# A nanobody against a Bacteroidales winged helix-turn-helix protein

The binder covered a mostly helical surface of its target, a winged helix-turn-helix domain-containing protein from Bacteroidales. The site ran along the N-terminal helix and took in a nearby glycine-leucine-glycine loop and parts of the following helices. All structures were computer models, and the effects on binding were predicted from those models rather than measured.

Target sequence: MNKEEIGLNAGMVWHLLSDNAKWSYRTLKEKAGLGDRELGAALGWLAREDKIEIHQEGDELYVSLGINIFIG

Starting nanobody (VHH), 120 residues: QVQLQESGGGLVQAGGSLRLSCAASGSTSRIARHDWDRQAPGKQRELVATISVGGYTNYADSVKGRFTISRDNAKNTVYLQMNSLKPEDTAVYYCNANVALSFHVFETYWGQGTQVTVSS

In silico complex, binder last:
């Protein structure tokens, strides 16, 4: 896994999130077709850029777009 | 632009095996994911298998343990090895690629499909 792959995966994951819904980690992983290491790295990339919100609810992580994504 | 060419379809008896190929040409360095989908007559298209740019694979429940997706980066070719074929696997199989046009903009490119027919 290298920086180019992480960037491609991050872009793809962000594209999937464009429906502005809250995604469970499990569902996002399935839809993206990624393993835990790949999705984790992609989410880390997006989180560092403030493109997503991540929060724990019970035993599940949830991911959604950050509030500033729709400024335009 | 990415062009996809499927091959390897045909008629096979139940219990048999078939290997599909999907050769990619054009701007292949920006492919984030390859998929194989299939569509039987009168049914909705369904995802069969995926392979990520990093090589992670995923499968529909109906084909797990029987089908294997793989990739040869030197040939820009993705394969679907189909073993223990059943009549319900009869469908047109489509290769597709999800390609980054920019960091945030993706487009899906499709092959024309290849027929797989499994006789009982």
């Amino acid at each position: 896994m290298n920086k180019e792959e992480i960037g491609l995966n991050a872009g793809m994951v962000w594209h999937l999130l464009s429906d502005n819904a809250k995604w469970s980690y499990r569902t996002l992983k399935e839809k993206a077709g990624l393993g835990d290491r790949e999705l984790g790295a992609a989410l880390g990339w997006l989180a560092r850029e403030d493109k997503i919100e991540i929060h724990q609810e019970g035993d599940e992580l949830y991911v959604s777009l950050g509030i500033n994504i729709f400024i335009g | 632009q990415v062009q996809l060419q499927e091959s390897g379809g045909g008629l096979v008896q139940a219990g048999g095996s078939l290997r599909l190929s999907c050769a990619a040409s054009g701007s292949t360095s920006r492919i984030a994911r390859h998929d194989w989908d299939r569509q039987a007559p009168g049914k909705q298209r369904e995802l069969v298998a995926t392979i990520s740019v990093g090589g992670y694979t995923n499968y529909a429940d109906s084909v797990k343990g029987r089908f294997t997706i793989s990739r040869d980066n030197a040939k820009n070719t993705v394969y679907l090895q189909m073993n223990s074929l059943k009549p319900e696997d009869t469908a047109v199989y489509y290769c597709n690629a999800n390609v980054a046009l920019s960091f945030h903009v993706f487009e899906t490119y499709w092959g024309q499909g290849t027929q797989v027919t499994v006789s009982s």

Numbering is sequential along each chain and follows no antibody scheme. At the start, the binder's CDR1 lay against target M12, CDR2 reached E5, E38 and the G33–G35 loop, and CDR3 covered the area around G11, W14, H15 and W45. Each step mutated the current lead, which was replaced only when a variant did better.

## The CDR2 and CDR3 faces

Step 1, S102A in CDR3, was predicted to be tolerated, and the starting design remained the lead. Neither serine nor alanine kept a steady contact with the target, so the hydroxyl apparently contributed little.

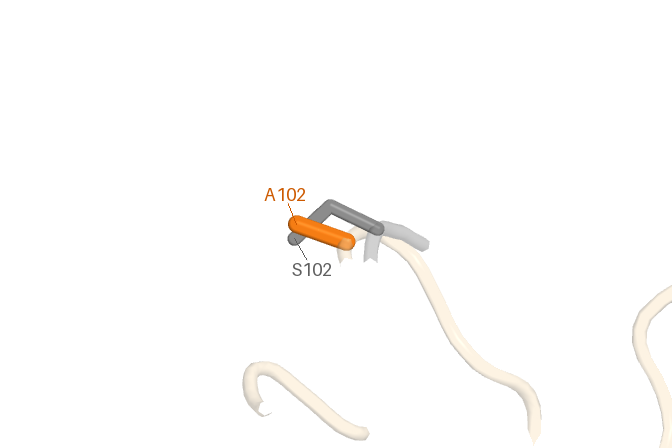
S102A, with the old side chain gray and the new one orange; target residues, blue in these close-ups, are too distant to be drawn here. Throughout, dashed lines are the polar contacts of just the one model drawn; the text goes by what most predictions agree on, which may be fewer bonds.

In step 2, S52I in CDR2 made the modelled interaction much weaker and was dropped. The serine had hydrogen-bonded to target E38, whereas the variant could not be placed reliably on the target. Isoleucine lacks a hydroxyl and adds branched bulk, and either change could have been costly beside a carboxylate.

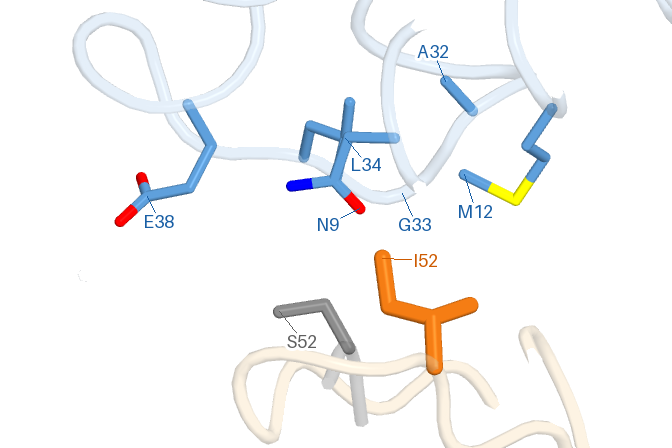
S52I near target N9, M12, the A32–L34 stretch and E38.

Y56E, also in CDR2, was predicted to be damaging in step 3 and was not kept. The tyrosine had lain across target G33, L34 and G35, where glycines leave the backbone accessible to a flat ring. The variant had no dependable binding pose. Glutamate probably lost that packing, and its charge may have been unwelcome near target E38.

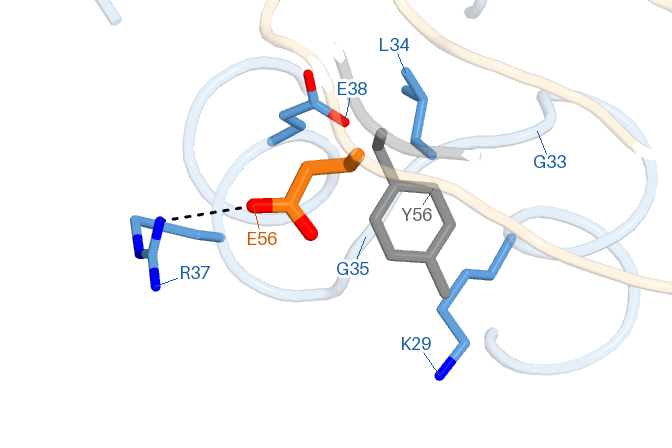
Y56E beside the target's G33–G35 loop, K29, R37 and E38.

Step 4 introduced H104M in CDR3 and left the modelled interaction about the same, so the lead stood. Methionine packed against target W14 as histidine had, and its backbone hydrogen-bonded to target H15. Binder V53 also gained contact with target L8. These additions brought no clear benefit, but the imidazole was evidently replaceable.

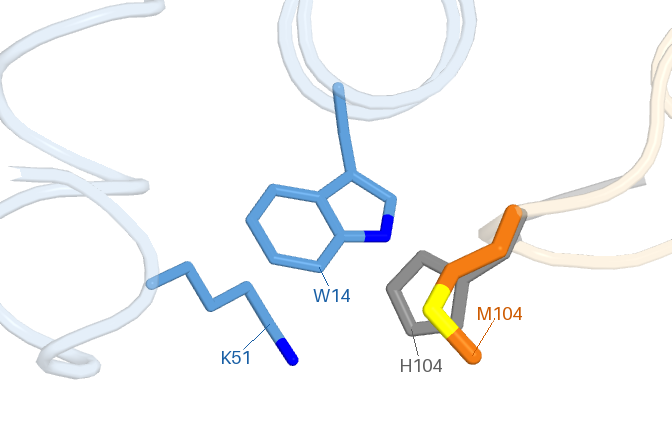
H104M with target W14 and K51.

With the neighbouring F103V in step 5, the modelled interaction got weaker, and the mutation was discarded. The phenylalanine had rested on target A10, G11, W45 and K51. The valine variant's placement was uncertain, but its shorter side chain plausibly covered less of that patch, with nothing to compensate.

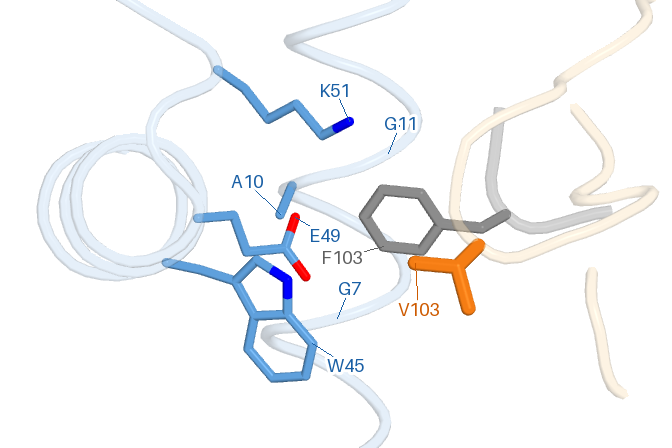
F103V facing target G7, A10, G11, W45, E49 and K51.

Step 6 combined S52L/Y56L/H104N, which was predicted to be severely damaging and was rejected. The mutated residues had supplied the hydrogen bond to target E38 and the packing on the glycine loop and W14. No credible pose emerged. The harm could not be assigned to one mutation, although leucine at 52 resembled the earlier isoleucine.

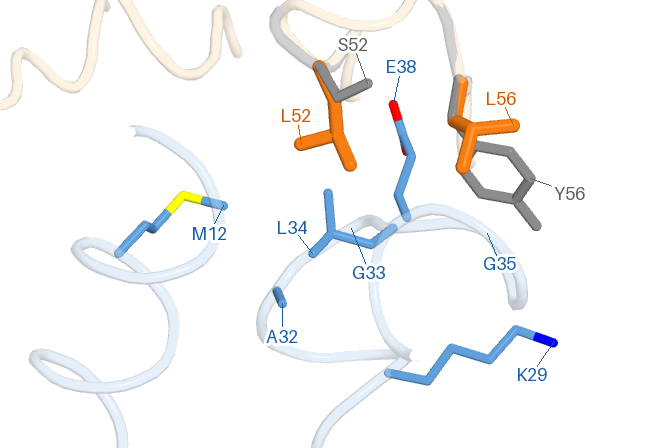
Y56L and S52L laid onto the earlier design's pose, near target M12, the A32–G35 stretch and E38.

S52T, in step 7, also weakened the modelled interaction sharply and was set aside. Threonine retains a hydroxyl that could in principle bond to target E38, yet this variant had no reliable pose either. Together with S52I, it suggested that the position lacked room for even an added methyl branch.

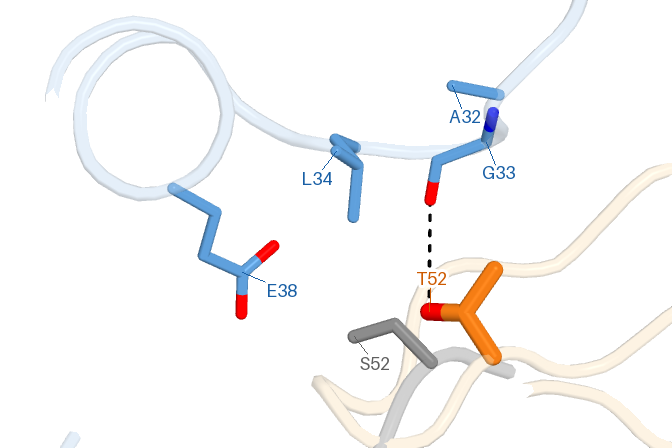
S52T next to target A32, G33, L34 and E38.

## Around target M12 and the glycine loop

In step 8, N98L in CDR3 made the modelled interaction stronger and became the current lead. Asparagine had only grazed target M12, while leucine packed against it. A hydrocarbon side chain of similar size was probably a better partner for the nonpolar methionine than an amide, which prefers water or hydrogen bonds.

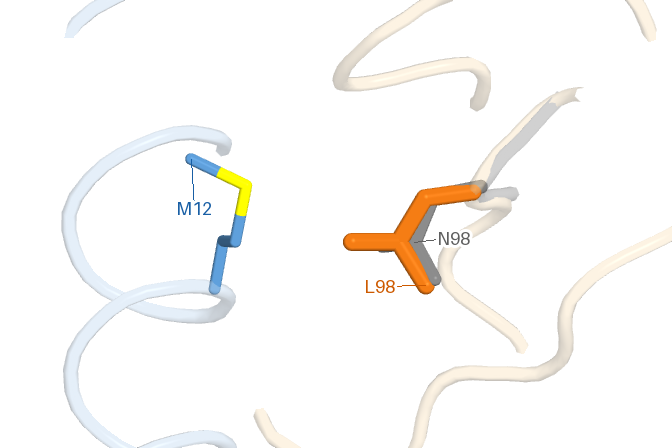
N98L with target M12.

Step 9 tested Y56R on this lead, and it was predicted to be damaging. Arginine kept the tyrosine's contacts with target L34 and G35 and formed a salt bridge to E38, but it lost G33. Binder R33 also gained packing on target M12. The ion pair apparently did not repay the loss of the ring, and tyrosine stayed.

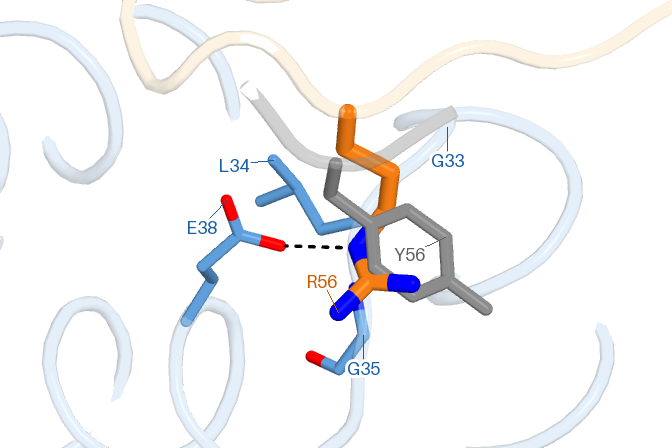
Y56R beside target G33, L34, G35 and E38.

The modelled interaction became far weaker with S52T/S102A/H104P in step 10, and none of the three was retained. In the lead, S52 only brushed target G33 and L34, and S102 had no steady partner. Binder H104 packed on target W14 and made a backbone hydrogen bond to H15. The variant could not be docked with confidence. Proline may have distorted CDR3, but S52T alone had already caused a large predicted loss.

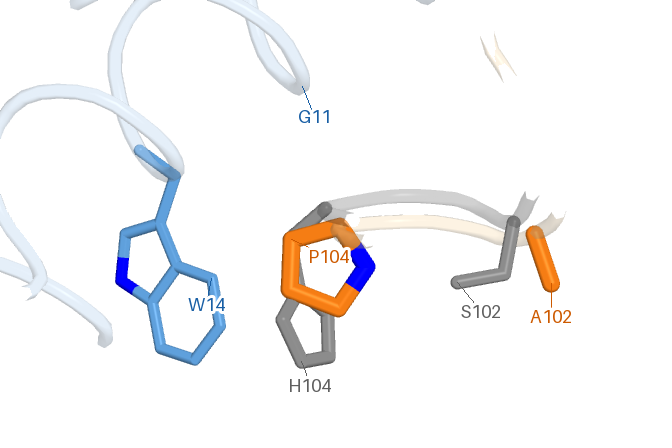
H104P and S102A with target G11 and W14.

## The N-terminal helix and the W14 patch

Step 11, G54H in CDR2, was predicted to be highly damaging and went no further. The glycine had made only glancing contact with target E5, and the histidine variant lacked a trustworthy pose. A ring may not have fitted so close to the helix, or CDR2 may have needed backbone angles that suit glycine.

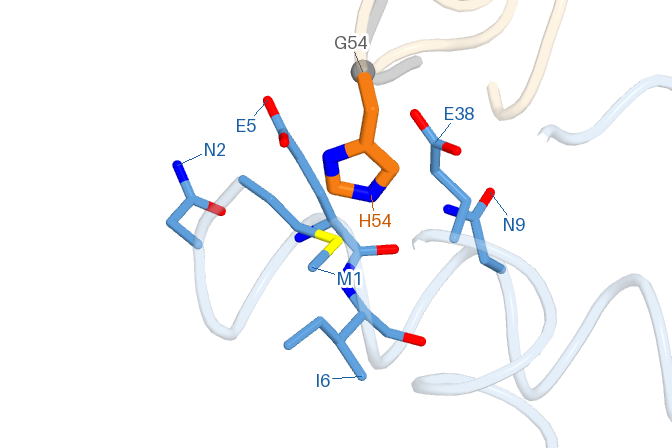
G54H laid onto the earlier design's pose, near target M1, N2, E5, I6, N9 and E38.

H104Y was predicted to be advantageous in step 12 and joined N98L in the lead. Tyrosine kept the packing on target W14, extended it to G11 and K51, and hydrogen-bonded to E49, although the backbone bond to H15 was no longer seen. Nearby, binder F103 gave up target A10, L46 and K51 and picked up G7, while F106 gained L8. The longer ring with its terminal hydroxyl seemed to serve both the nonpolar patch and its acidic edge, which neither histidine nor methionine had done.

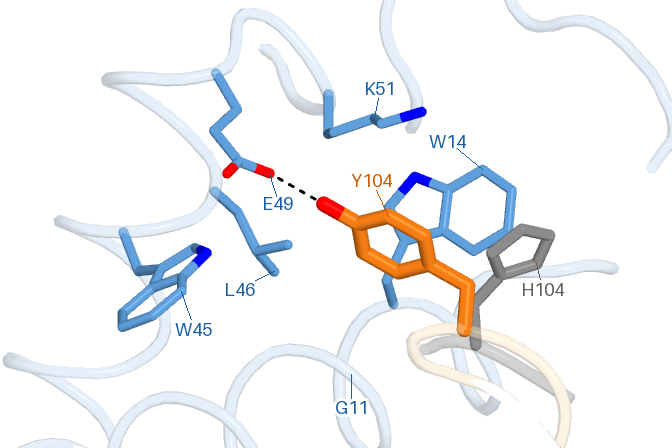
H104Y among target G11, W14, W45, L46, E49 and K51.

## CDR1 and CDR2 beside the helix and loop

Step 13 brought A32S/G54R/N58Y together, and the modelled interaction weakened greatly, leaving the lead unchanged. Binder A32 had packed on target L8 and M12. G54 had skimmed target E5 and E38, and N58 had skimmed G33 and L34. No convincing pose was obtained. Bulk at 54 was one suspect, given G54H, but the three effects could not be separated.

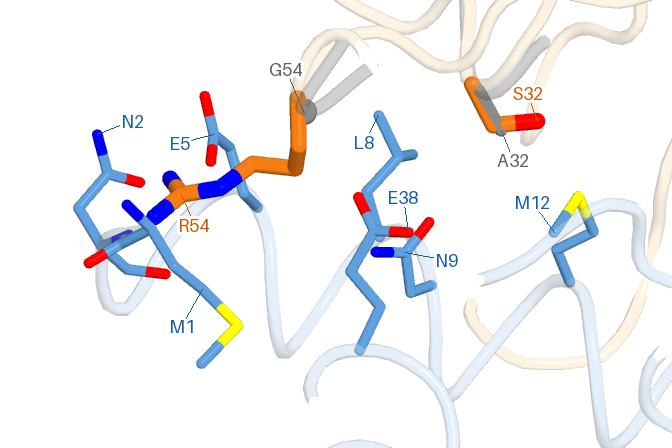
G54R and A32S laid onto the earlier design's pose, near target E5, L8, N9, M12 and E38.

In step 14, A32V in the binder's CDR1 was predicted to be very damaging and was dropped. The alanine had sat against target L8 and M12, and with valine the complex was no longer reliably modelled. Valine matches those partners chemically, so the likely problem was a space that fitted little more than a methyl group.

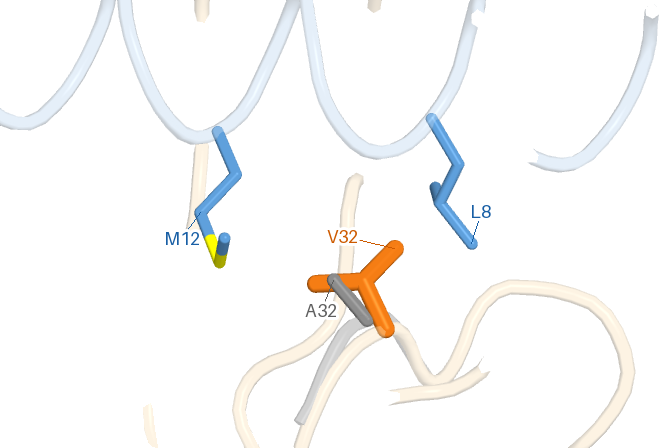
A32V laid onto the earlier design's pose, beside target L8 and M12.

Y56R returned in step 15, now alongside Y104, and again the modelled interaction got weaker. Arginine packed on target L34, G35 and E38 and formed the salt bridge to E38, while binder N58 gained a hydrogen bond to the backbone of G33. Position 56 itself again lost G33. Tyrosine was kept, its flat ring apparently worth more than the new polar contacts.

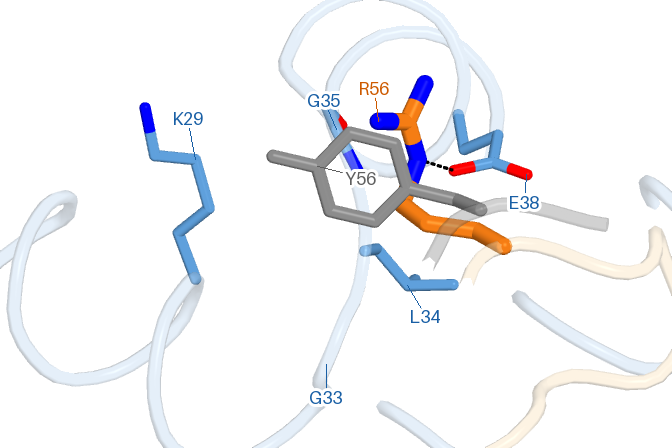
Y56R with target K29, G33, L34, G35 and E38.

A32Y/S52K/Y56N, in step 16, produced a much weaker modelled interaction and was abandoned. It replaced the binder residues that packed on target L8 and M12, hydrogen-bonded to E38 and covered the glycine loop. The variant's position on the target was unresolved. Enlarging two apparently tight positions while removing the ring at 56 offered several possible causes.

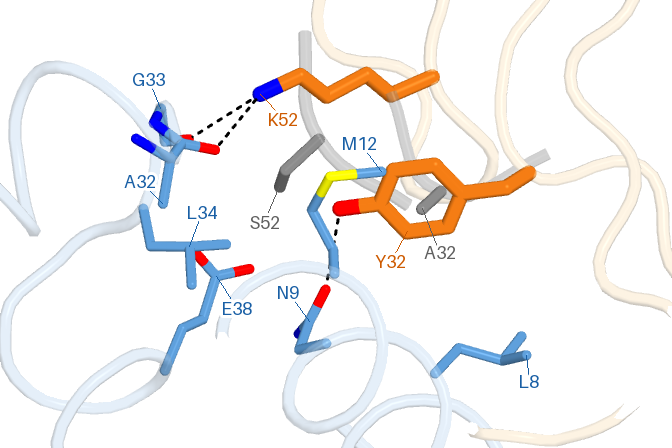
A32Y and S52K near target L8, N9, M12, the A32–L34 stretch and E38.

## The helix face and the edges of the site

Step 17 combined N58T/F103D/F106Y. The modelled interaction got stronger, and all three entered the lead. T58 packed on target G33, which asparagine had hardly reached. Y106 kept the phenylalanine's packing on target G11, M12 and H15, no longer packed on L8, and hydrogen-bonded to the backbone of L8 and M12. D103 only grazed G11, giving up the ring's packing on G7, G11 and W45. Elsewhere, binder R33 gained packing on target M12 and binder A32 lost L8.

The new bonds from Y106 were a plausible source of the gain, but no mutation was tested alone. The contacts did not explain why aspartate was accepted at 103 when valine had not been. Y104 may have taken over part of the ring's role, or the other mutations may have offset a loss.

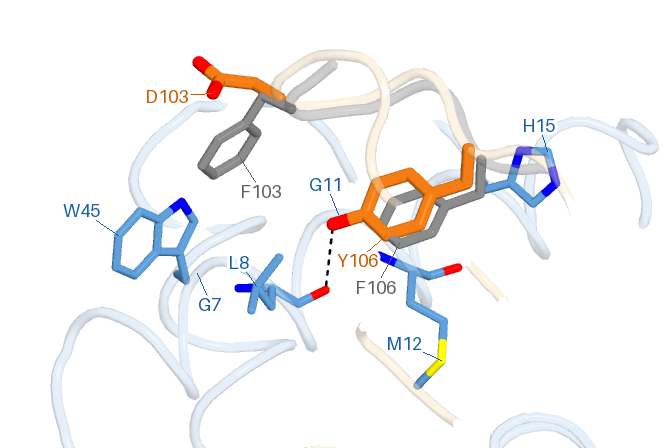
F106Y and F103D along target G7, L8, G11, M12, H15 and W45.

Step 18, S29A in CDR1, made no appreciable difference to the modelled interaction and was not adopted. Serine had lightly brushed target L8, and alanine had no steady contact, consistent with a peripheral position.

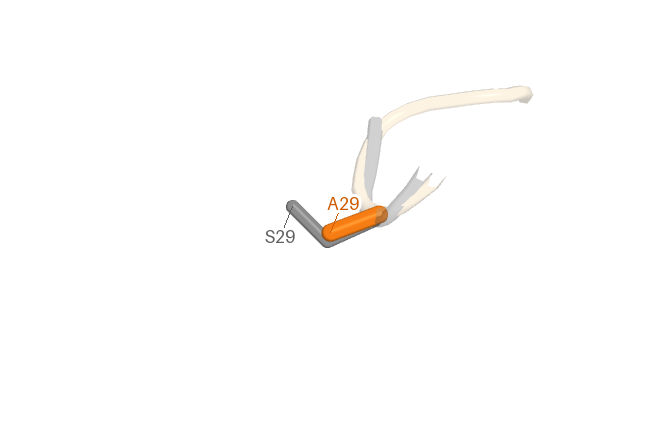
S29A, with no target residue close enough to be drawn.

## The resulting interface

The best design overall came from step 17 and carried N58T/N98L/F103D/H104Y/F106Y. Its predicted interaction was far stronger than that of the starting design, with moderate confidence in the modelled interface.

Final sequence: QVQLQESGGGLVQAGGSLRLSCAASGSTSRIARHDWDRQAPGKQRELVATISVGGYTTYADSVKGRFTISRDNAKNTVYLQMNSLKPEDTAVYYCNALVALSDYVYETYWGQGTQVTVSS

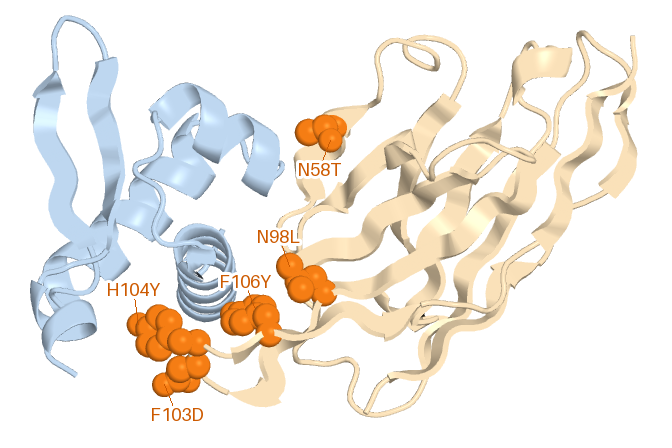
The final complex, with the target pale blue, the binder pale orange and the side chains that differ from the start shown as orange spheres.

## What this target wants from a binder

The predictions favored nonpolar packing around target M12, supplied by a small alanine at binder position 32 and a leucine at 98. Binder R33 also packed there and hydrogen-bonded to the backbone of target K31 and A32, while V53 covered E5 and L8. Neither of those two binder residues was varied.

Tyrosines carried much of the remaining interface. Y56 lay flat on the target's G33–G35 loop, and Y104 covered G11, W14, L46 and K51 while bonding to E49. Y106 paired packing on the N-terminal helix with hydrogen bonds to its backbone. Y106, T58 and D103 were supported only as a set.

The predictions argued against enlarging binder A32, S52 or G54, and against exchanging Y56 for a charged residue, even one that formed a salt bridge. Serine at 52 appeared to matter for its small size, since its bond to target E38 was not seen in every model. Valine at 103 was unfavorable in the starting design, and alanine at 29 or 102 changed little. Overall, the models favored small residues where the fit seemed tight, leucine against M12, and aromatic rings on the glycine-containing surfaces.